# Notebook: a 77-residue minibinder against 8-oxo-dGTP diphosphatase

The target is 8-oxo-dGTP diphosphatase from Planctomycetota; the sequence may be one domain of it.

Target sequence: MPATIAAVAIARTGPSGRPEWLVAQRLPAATFGGFWEWPGGKVEPGESGAQAAARELFEEVGVRVAALDLRPVGTPLHAGPIVLELFWTMAPRDAAPRAIGCAQVRWVQASELVGLTFPPANAPLTERIVALDRLITS

Starting design: MDLEELVKKAQYRQTKAQVKVALDKGNEKKVEEMKQMLLKGIREARKNPGDPDVIYFDEEDAREMFKKILEDLEKER

Structure prediction before any mutation:
Amino acid sequence: MPATIAAVAIARTGPSGRPEWLVAQRLPAATFGGFWEWPGGKVEPGESGAQAAARELFEEVGVRVAALDLRPVGTPLHAGPIVLELFWTMAPRDAAPRAIGCAQVRWVQASELVGLTFPPANAPLTERIVALDRLITS
Amino acid sequence: MDLEELVKKAQYRQTKAQVKVALDKGNEKKVEEMKQMLLKGIREARKNPGDPDVIYFDEEDAREMFKKILEDLEKER
């Protein structure tokens, strides 16, 4: 049975009027410590991918989103026994992300993503968010 | 198609863009730092077999990718 990993990109309208995306930096002691990532983790028994993504977002950065509001970003990525699902939503107006399960959090424009280093498995996810940002801003 | 190839292609594109920015600023030390950080992350992740972070991207892949990126950027000058 494939193990499923679910990640979520939440957006806000930044001061310039352009979308900004929330990224988290892994703790120094973690695998790929100091690299950036999309909040996420393993889907637990009895959970959907969207539910796991919402749960992981809250655990890592303290932002609550409804799993029902999460939208898929493309189709699931299959890597042997591993399935990666990516979701997105607009952040709640009052969202105040904190570094709970990570070293820090940042709101970044898509153009800034090129300056951040992600683990290789995150690379396709980041490309999907860049593509989504272009659709939103066009 | 082959998801291993998708990961390698995405990693190549993103890393090449970062290396180009560093080299445009004359910062070859940053490029070496990027390479060593990636290799370290891969080594640490491989201590946990089945870790999705590195299933399809090992140390040889990283070294070959940086070599190819530097070659490709030189041709584009």

Every structure, contact and ranking here was computed from predicted models; nothing was measured in a laboratory.

## 1. Positions 37, 42, 53 and 56

This variant carried four substitutions: methionine 37 to isoleucine, isoleucine 42 to phenylalanine, aspartate 53 to glutamate and tyrosine 56 to lysine. On the binder's helix 2, Met37 had packed against the target's Phe35 and Ile42 against its Phe32. On helix 3, Asp53 had formed a salt bridge with the target's Arg26 while lying against Phe32, and Tyr56 had rested on Ala79.

The variant ranked far worse than the starting design, which remained the best design so far. The prediction no longer settled on a placement for the binder, so there are no new contacts to read. Glutamate keeps aspartate's charge but is longer, which may have suited the spot near Arg26 less well; with four changes made together, that is only a possibility.

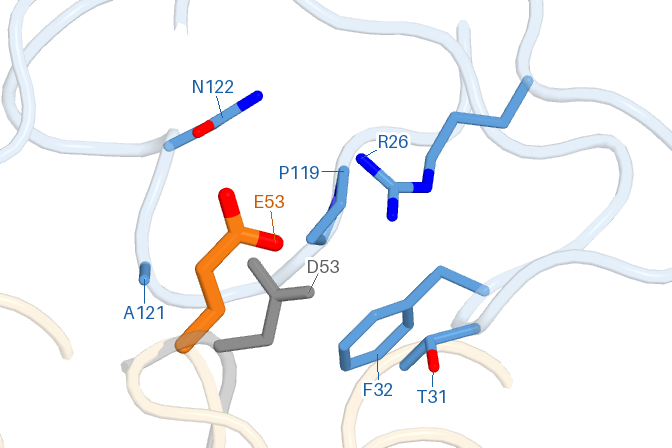
Close-up of aspartate 53 to glutamate near the target's Arg26, Phe32 and Ala121, with the old side chain in gray, the new one in orange and the target's residues in blue. Each close-up shows one of several predicted models, with close polar atoms joined by dashes; a bond that most other predictions lack is treated as absent in the text.

## 2. Positions 25, 38, 54 and 56

From the same starting design, the substitutions were lysine 25 to glutamate, leucine 38 to methionine, valine 54 to phenylalanine and tyrosine 56 to phenylalanine. Leu38, on helix 2, had packed on the target's Pro120, and Tyr56 on Ala79. Lys25 and Val54 had no steady contact with the target.

This variant ranked about level with the starting design, which was kept. Phe56 still packed on Ala79, so that contact did not need tyrosine's hydroxyl. Met38 left Pro120 for light touches on Phe32 and Phe35, Phe54 grazed Ile82, and the binder's Ile42 and Ala45 lost their packing on Phe32. The contacts do not explain why those losses cost nothing overall.

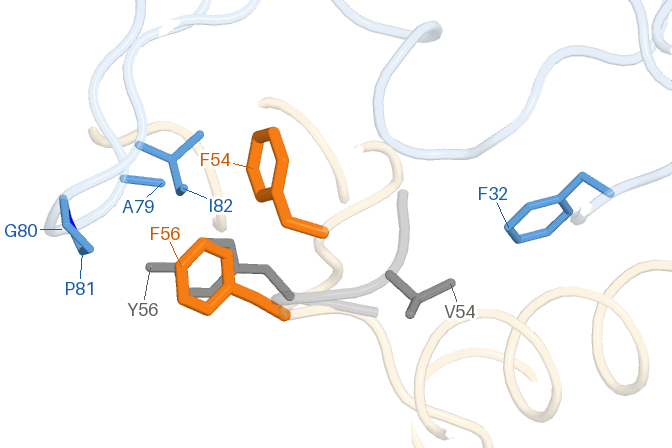
Close-up of tyrosine 56 to phenylalanine and valine 54 to phenylalanine near the target's Ala79, Pro81 and Ile82.

## 3. Positions 42 and 56

Two substitutions were made to the starting design: isoleucine 42 to leucine, at the residue packed on the target's Phe32, and tyrosine 56 to threonine, at the residue resting on Ala79.

The variant ranked far better and became the best design so far. Leu42 kept the packing on Phe32, as might be expected of a nonpolar side chain of the same size. Thr56 had no steady contact, Asp53 gained packing on Pro119, and Ala45 no longer packed firmly on Phe32. These modest shifts do not account for so large a gain, and the two changes were not separated.

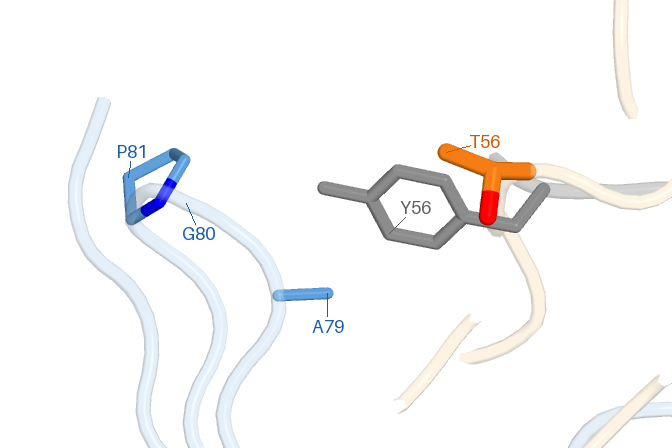
Close-up of tyrosine 56 to threonine near the target's Ala79, Gly80 and Pro81.

## 4. Positions 6, 10, 45 and 57

The best design so far next received leucine 6 to phenylalanine, alanine 10 to asparagine, alanine 45 to valine and phenylalanine 57 to asparagine. On helix 1, Leu6 had lightly touched the target's Leu77 and Pro124, while Ala10 had packed closely on Ala123, Pro124 and Glu127. Ala45, on helix 2, had brushed Thr31 and Phe32. Phe57, in a loop, had packed on Pro120.

It ranked far worse and was not carried forward. The binder had no settled placement in the prediction. Putting polar asparagine at two packed positions probably weakened nonpolar contact, though no single change can be blamed.

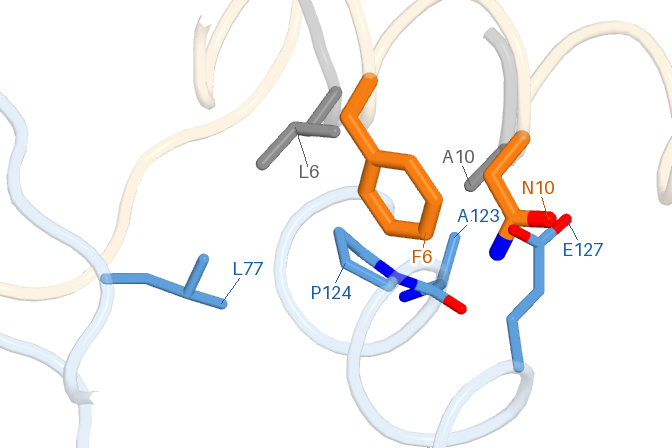
Close-up of alanine 10 to asparagine and leucine 6 to phenylalanine near the target's Leu77, Ala123, Pro124 and Glu127, with the variant laid onto the earlier design's pose.

## 5. Positions 41 and 45

Here glycine 41 to serine was paired with alanine 45 to leucine. Both residues sit on helix 2, and both had only lightly touched the target's Thr31 and Phe32.

Local contact increased: Ser41 packed on Phe32, and Leu45 on Thr31 and Phe32. Even so, the variant ranked far worse, and the earlier design stayed in place. Asp53 lost its packing on both Phe32 and Pro119. The likely reason is crowding, with added bulk near Phe32 disturbing contacts made by the neighboring helix.

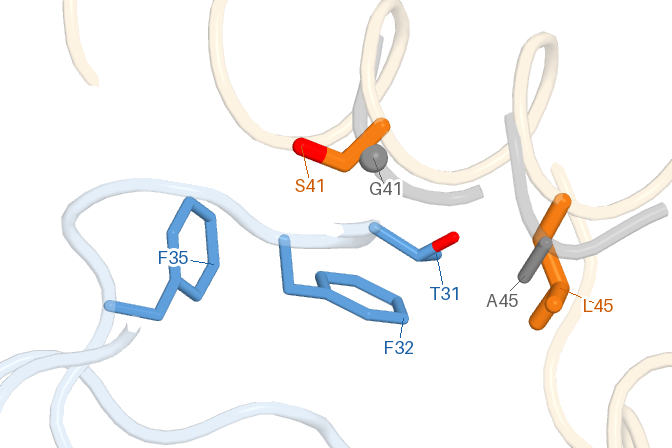
Close-up of glycine 41 to serine and alanine 45 to leucine near the target's Thr31, Phe32 and Phe35.

## 6. Positions 10 and 37

Alanine 10 to lysine changed the small helix 1 residue packed on the target's Ala123, Pro124 and Glu127. Methionine 37 to tyrosine changed the helix 2 residue packed on Phe35.

The result ranked far worse, leaving the best design so far unchanged, and the model gave no dependable placement. Lysine is much larger than alanine and may not have fitted the close packing at position 10, but the tyrosine could equally have contributed.

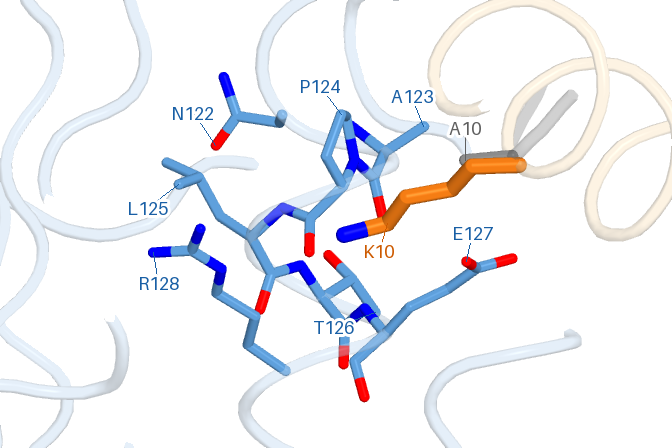
Close-up of alanine 10 to lysine near the target's Ala123, Pro124 and Glu127, with the variant laid onto the earlier design's pose.

## 7. Positions 13, 17, 38 and 53

Four substitutions came together: arginine 13 to glycine, alanine 17 to leucine, leucine 38 to alanine and aspartate 53 to asparagine. Arg13 had formed a salt bridge with the target's Glu127, and Ala17 had lightly touched Val114, both from helix 1. Leu38 had packed on Pro120. Asp53 had paired with Arg26 and packed on Phe32 and Pro119.

This variant also ranked far worse and was set aside, again without a placement clear enough to read. Glycine and asparagine carry no charge, so both salt bridges became impossible, a plausible but unisolated cause.

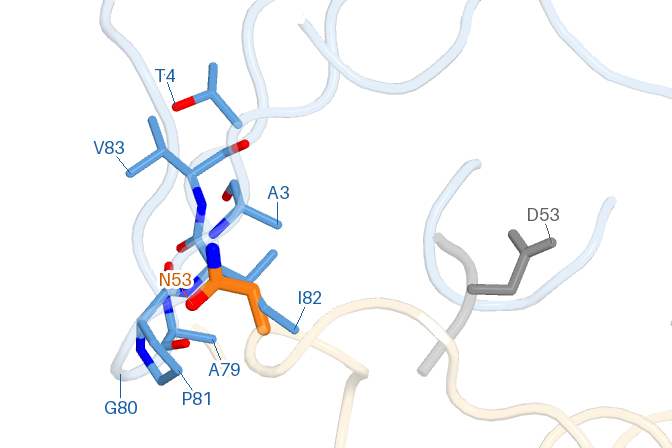
Close-up of aspartate 53 to asparagine near the target's Ala79, Pro81 and Ile82, with the variant laid onto the earlier design's pose.

## 8. Position 52

A single substitution, proline 52 to valine, was made on helix 3. Pro52 had made only slight contact with the target's Ile5.

The variant ranked better and became the best design so far. Val52 packed on Ile5, Ile82 and Ala121, while Asp53 gave up its packing on Pro119. A compact nonpolar side chain probably suits this nonpolar patch, where it met three residues instead of one.

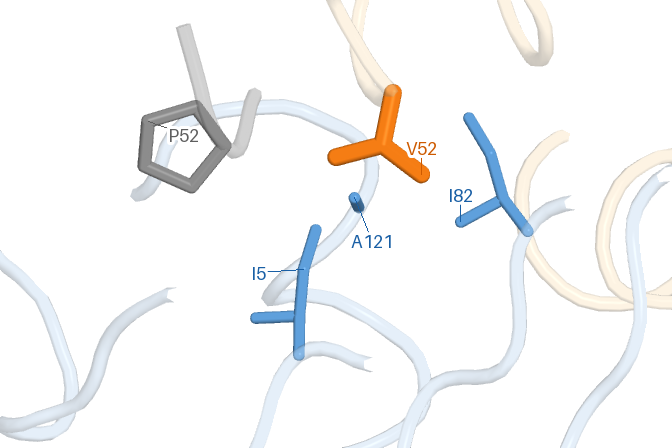
Close-up of proline 52 to valine near the target's Ile5, Ile82 and Ala121, with the old binder laid onto the new pose.

## 9. Position 13

Arginine 13 to isoleucine was tested alone, at the helix 1 position whose side chain formed a salt bridge with the target's Glu127.

It ranked worse, so Arg13 was retained. Ile13 made only slight contact with Glu127. At the binder's start, Met1 also lost its packing on Leu77 and its backbone-to-backbone hydrogen bond with His78. The probable reason is charge: isoleucine cannot form a salt bridge with glutamate.

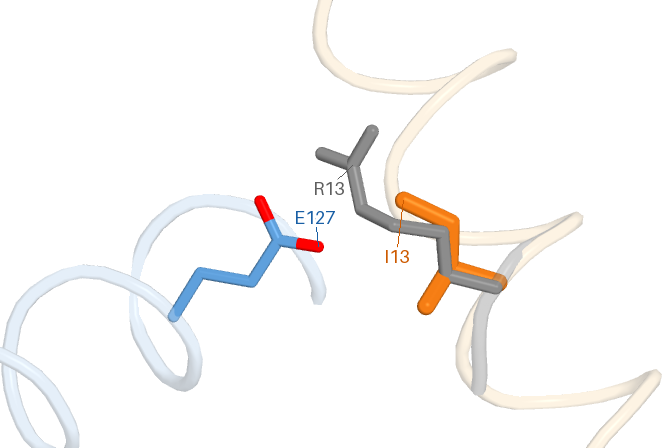
Close-up of arginine 13 to isoleucine near the target's Glu127.

## 10. Positions 6, 10, 38 and 42

The substitutions were leucine 6 to phenylalanine, alanine 10 to glycine, leucine 38 to valine and leucine 42 to glutamine. Leu6 had lightly touched the target's Leu77 and Pro124; Ala10 had packed on Ala123, Pro124 and Glu127; Leu38 on Pro120; and Leu42 on Phe32.

The combination ranked far worse and was dropped. Its placement was too uncertain to yield contacts. Polar glutamine was probably a poor partner for the aromatic Phe32, but the four effects cannot be separated.

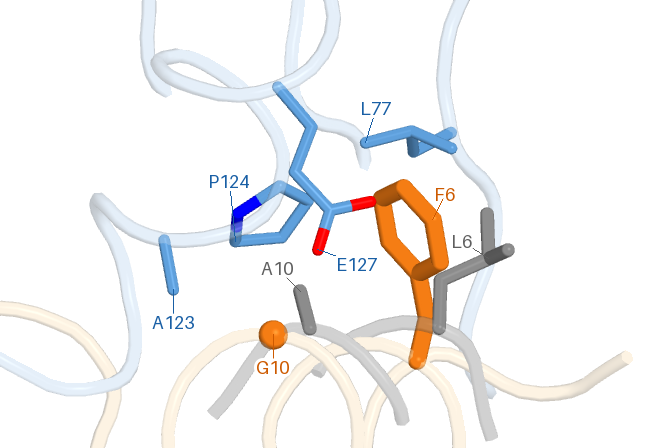
Close-up of leucine 6 to phenylalanine and alanine 10 to glycine near the target's Leu77, Ala123, Pro124 and Glu127.

## 11. Position 37

Methionine 37 to asparagine was the only substitution. Met37 had packed on the target's Phe35 from helix 2.

The variant ranked about the same, and methionine was kept. Asn37 still packed on Phe35, which suggests that this contact does not depend on a nonpolar side chain.

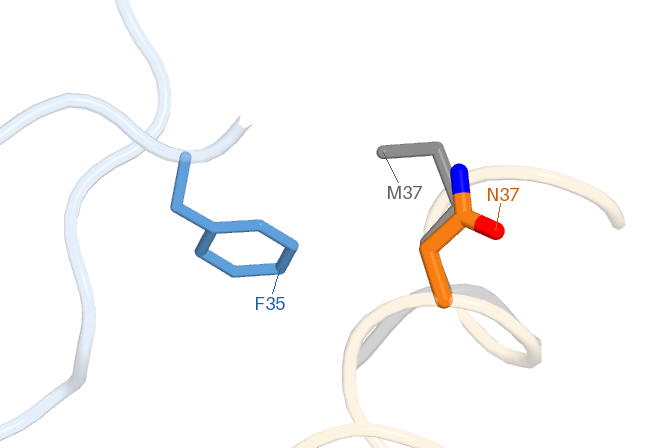
Close-up of methionine 37 to asparagine near the target's Phe35.

## 12. Positions 3, 10, 50 and 52

This variant combined leucine 3 to isoleucine, alanine 10 to leucine, glycine 50 to serine and valine 52 to leucine. Leu3, near the start of helix 1, had packed on the target's Leu77, His78, Ala79 and Leu84, with a backbone-to-backbone hydrogen bond to His78. Ala10 had packed on Ala123, Pro124 and Glu127, and Val52 on Ile5, Ile82 and Ala121. Gly50, in a loop, had grazed Ile82.

It ranked worse and was not adopted. Ile3 lost Leu84 and the backbone bond. Leu10 kept its three partners, Ser50 had no steady contact, and Leu52 only skimmed Ile5 and Ala121. Met1 lost its contacts with Leu77 and His78; Asp53 gained a salt bridge with Arg26 but lost packing on Pro120. Leucine's larger size may have fitted less neatly at positions 10 and 52.

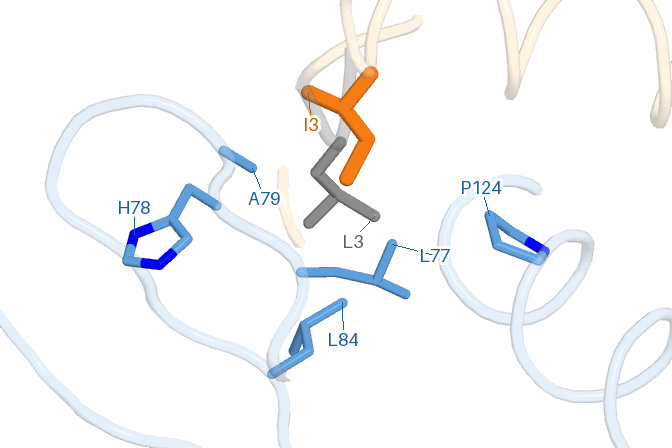
Close-up of leucine 3 to isoleucine near the target's Leu77, His78, Ala79 and Leu84.

## 13. Position 18

Glutamine 18 to arginine was made alone on helix 1. The side chain of Gln18 had hydrogen-bonded to the backbone of the target's Val114 and Leu116.

The ranking was about the same, so glutamine stayed for the time being. Arg18 packed on Gly115 and Thr117 and hydrogen-bonded to Thr117, while the binder's Gln11 gained packing on Ala123. Both side chains are polar, and one set of polar contacts seems to have replaced another.

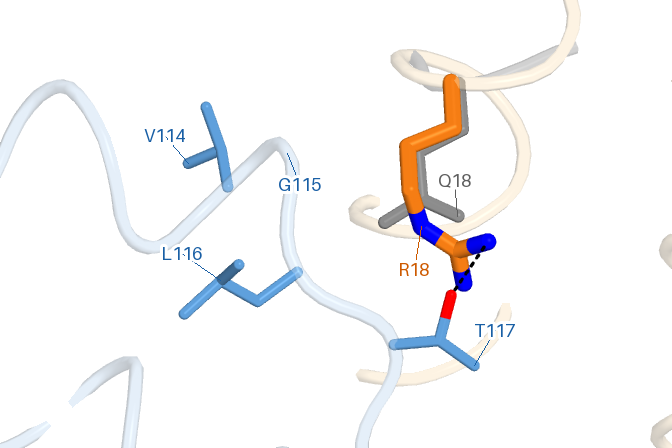
Close-up of glutamine 18 to arginine near the target's Val114, Gly115, Leu116 and Thr117.

## 14. Position 44

Glutamate 44 to phenylalanine was a single substitution on helix 2. Glu44 had lightly touched the target's Ala30, Thr31 and Phe32.

Phe44 packed on Thr31, yet the variant ranked far worse and the best design so far was left as it was. That contact does not explain the size of the drop. Replacing a charged side chain with a bulky aromatic one may simply have been unfavorable here.

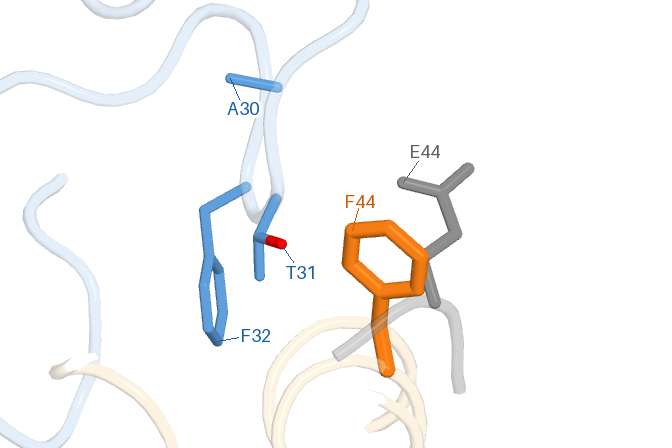
Close-up of glutamate 44 to phenylalanine near the target's Ala30, Thr31 and Phe32.

## 15. Positions 11, 14, 18 and 54

Glutamine 11 to methionine, glutamine 14 to leucine, glutamine 18 to arginine and valine 54 to alanine were combined. Gln11 had packed on the target's Pro120. The side chain of Gln14 had hydrogen-bonded to the backbone of Ala123 and packed on that residue. Gln18 had bonded to the backbone of Val114 and Leu116, and Val54 had no steady contact.

The variant ranked better and became the best design so far. Met11 packed on Pro120 and Ala123, and Leu14 on Val114, Ala123 and Glu127. Arg18 packed on Gly115 and Thr117 and hydrogen-bonded to Thr117; Ala54 still had no steady contact. Arginine 18 had made little difference alone, so the gain probably involved the other changes, perhaps through greater nonpolar contact along helix 1.

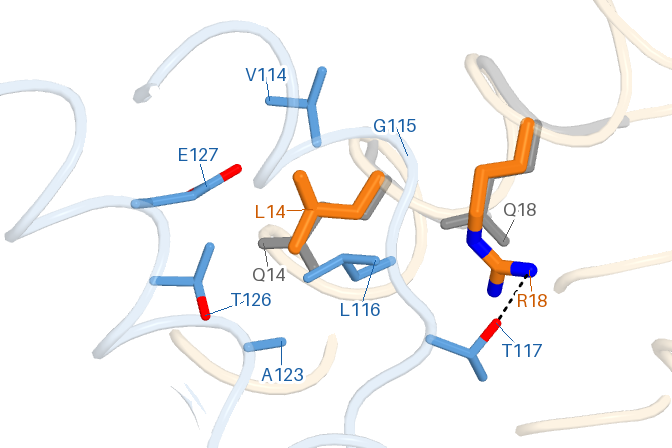
Close-up of glutamine 18 to arginine and glutamine 14 to leucine near the target's Val114, Thr117, Ala123 and Glu127.

## 16. Positions 2, 7, 14 and 53

The substitutions were aspartate 2 to serine, valine 7 to leucine, leucine 14 to methionine and aspartate 53 to tryptophan. Asp2 had lightly touched the target's His78, Val7 had packed on Pro120 and Pro124, and Leu14 on Val114, Ala123 and Glu127. Asp53 had packed on Phe32 and Pro120, with its side chain hydrogen-bonded to the backbone of Ala121.

This variant ranked far worse and was rejected. Ser2 had no steady contact, and Leu7 kept only Pro120. Met14 reached Phe118, Ala123, Thr126 and Glu127. Trp53 packed on Ile5 and Ala121, but the hydrogen bond was gone, as were the backbone bonds from Met1 and Leu3 to His78. New contacts elsewhere, including Ile55 on Pro81, did not make up for this. Large, aromatic tryptophan was probably a poor substitute for small, charged aspartate, though the other changes may share the blame.

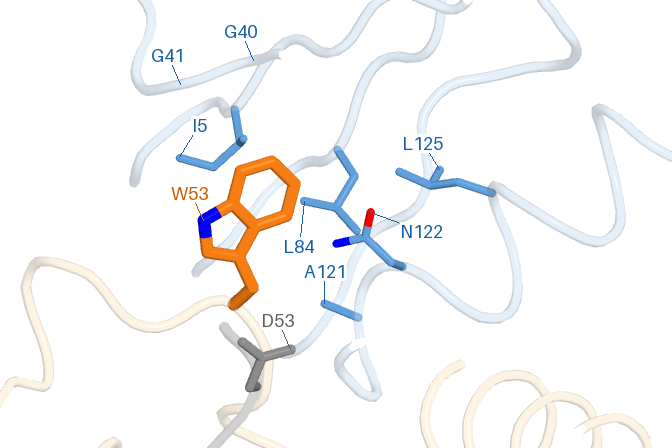
Close-up of aspartate 53 to tryptophan near the target's Ile5, Ala121 and Leu125.

## 17. Position 10

Alanine 10 to proline was tested alone, at the helix 1 residue packed on the target's Ala123, Pro124 and Glu127.

It ranked worse, and alanine was kept. Pro10 touched the same three residues, but Met1 lost Leu77 and its backbone bond with His78, and Leu3 lost Leu77. Asp53 gained a salt bridge with Arg26, Ile55 packed on Pro81, and Thr56 on Ala79. Proline commonly disrupts helices, which may explain why contacts shifted away from the substitution itself.

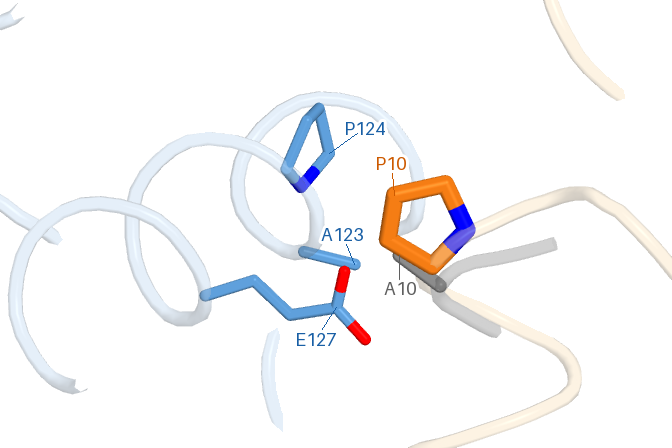
Close-up of alanine 10 to proline near the target's Ala123, Pro124 and Glu127.

## The final design

The best design overall was the variant from entry 15, which ranked far better than the starting design. It carried Met11, Leu14, Arg18, Leu42, Val52, Ala54 and Thr56.

Final design: MDLEELVKKAMYRLTKARVKVALDKGNEKKVEEMKQMLLKGLREARKNPGDVDAITFDEEDAREMFKKILEDLEKER

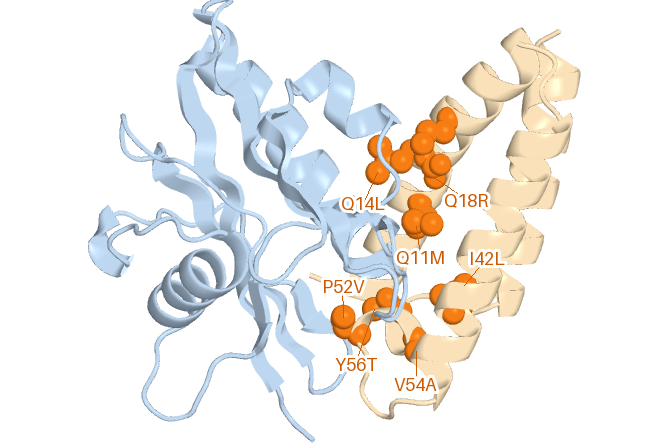
The whole final complex, with the target in pale blue, the binder in pale orange and the side chains that differ from the start as orange spheres.

## What this target wants from a binder

The predictions favor a mostly nonpolar helix 1 against the target's Ala123, Pro120 and Pro124. Leu3, Val7, Met11 and Leu14 supply that packing, while position 10 favors small alanine: proline was worse alone, and every group containing another replacement there also fell. Arg13 should stay positively charged to meet Glu127. Position 18 accepts glutamine or arginine.

On helix 2, nonpolar residues at 38 and 42 suit Pro120 and Phe32, although methionine 38 appeared in a variant that held level. Position 37 is more forgiving, since asparagine matched methionine. Avoid phenylalanine at 44, and be wary of adding bulk at 41 and 45 together.

On helix 3, valine 52 suits the patch formed by Ile5, Ile82 and Ala121. Aspartate 53 is the safest choice near Phe32, Pro120 and Ala121: glutamate, asparagine and tryptophan all appeared in variants that ranked far worse, though never alone. Threonine 56 came with a large gain, but its own share remains unknown.

More contact was not always better. The predictions favor substitutions that add fitting contacts without disturbing Asp53 or the binder's first residues, which meet Leu77 and His78.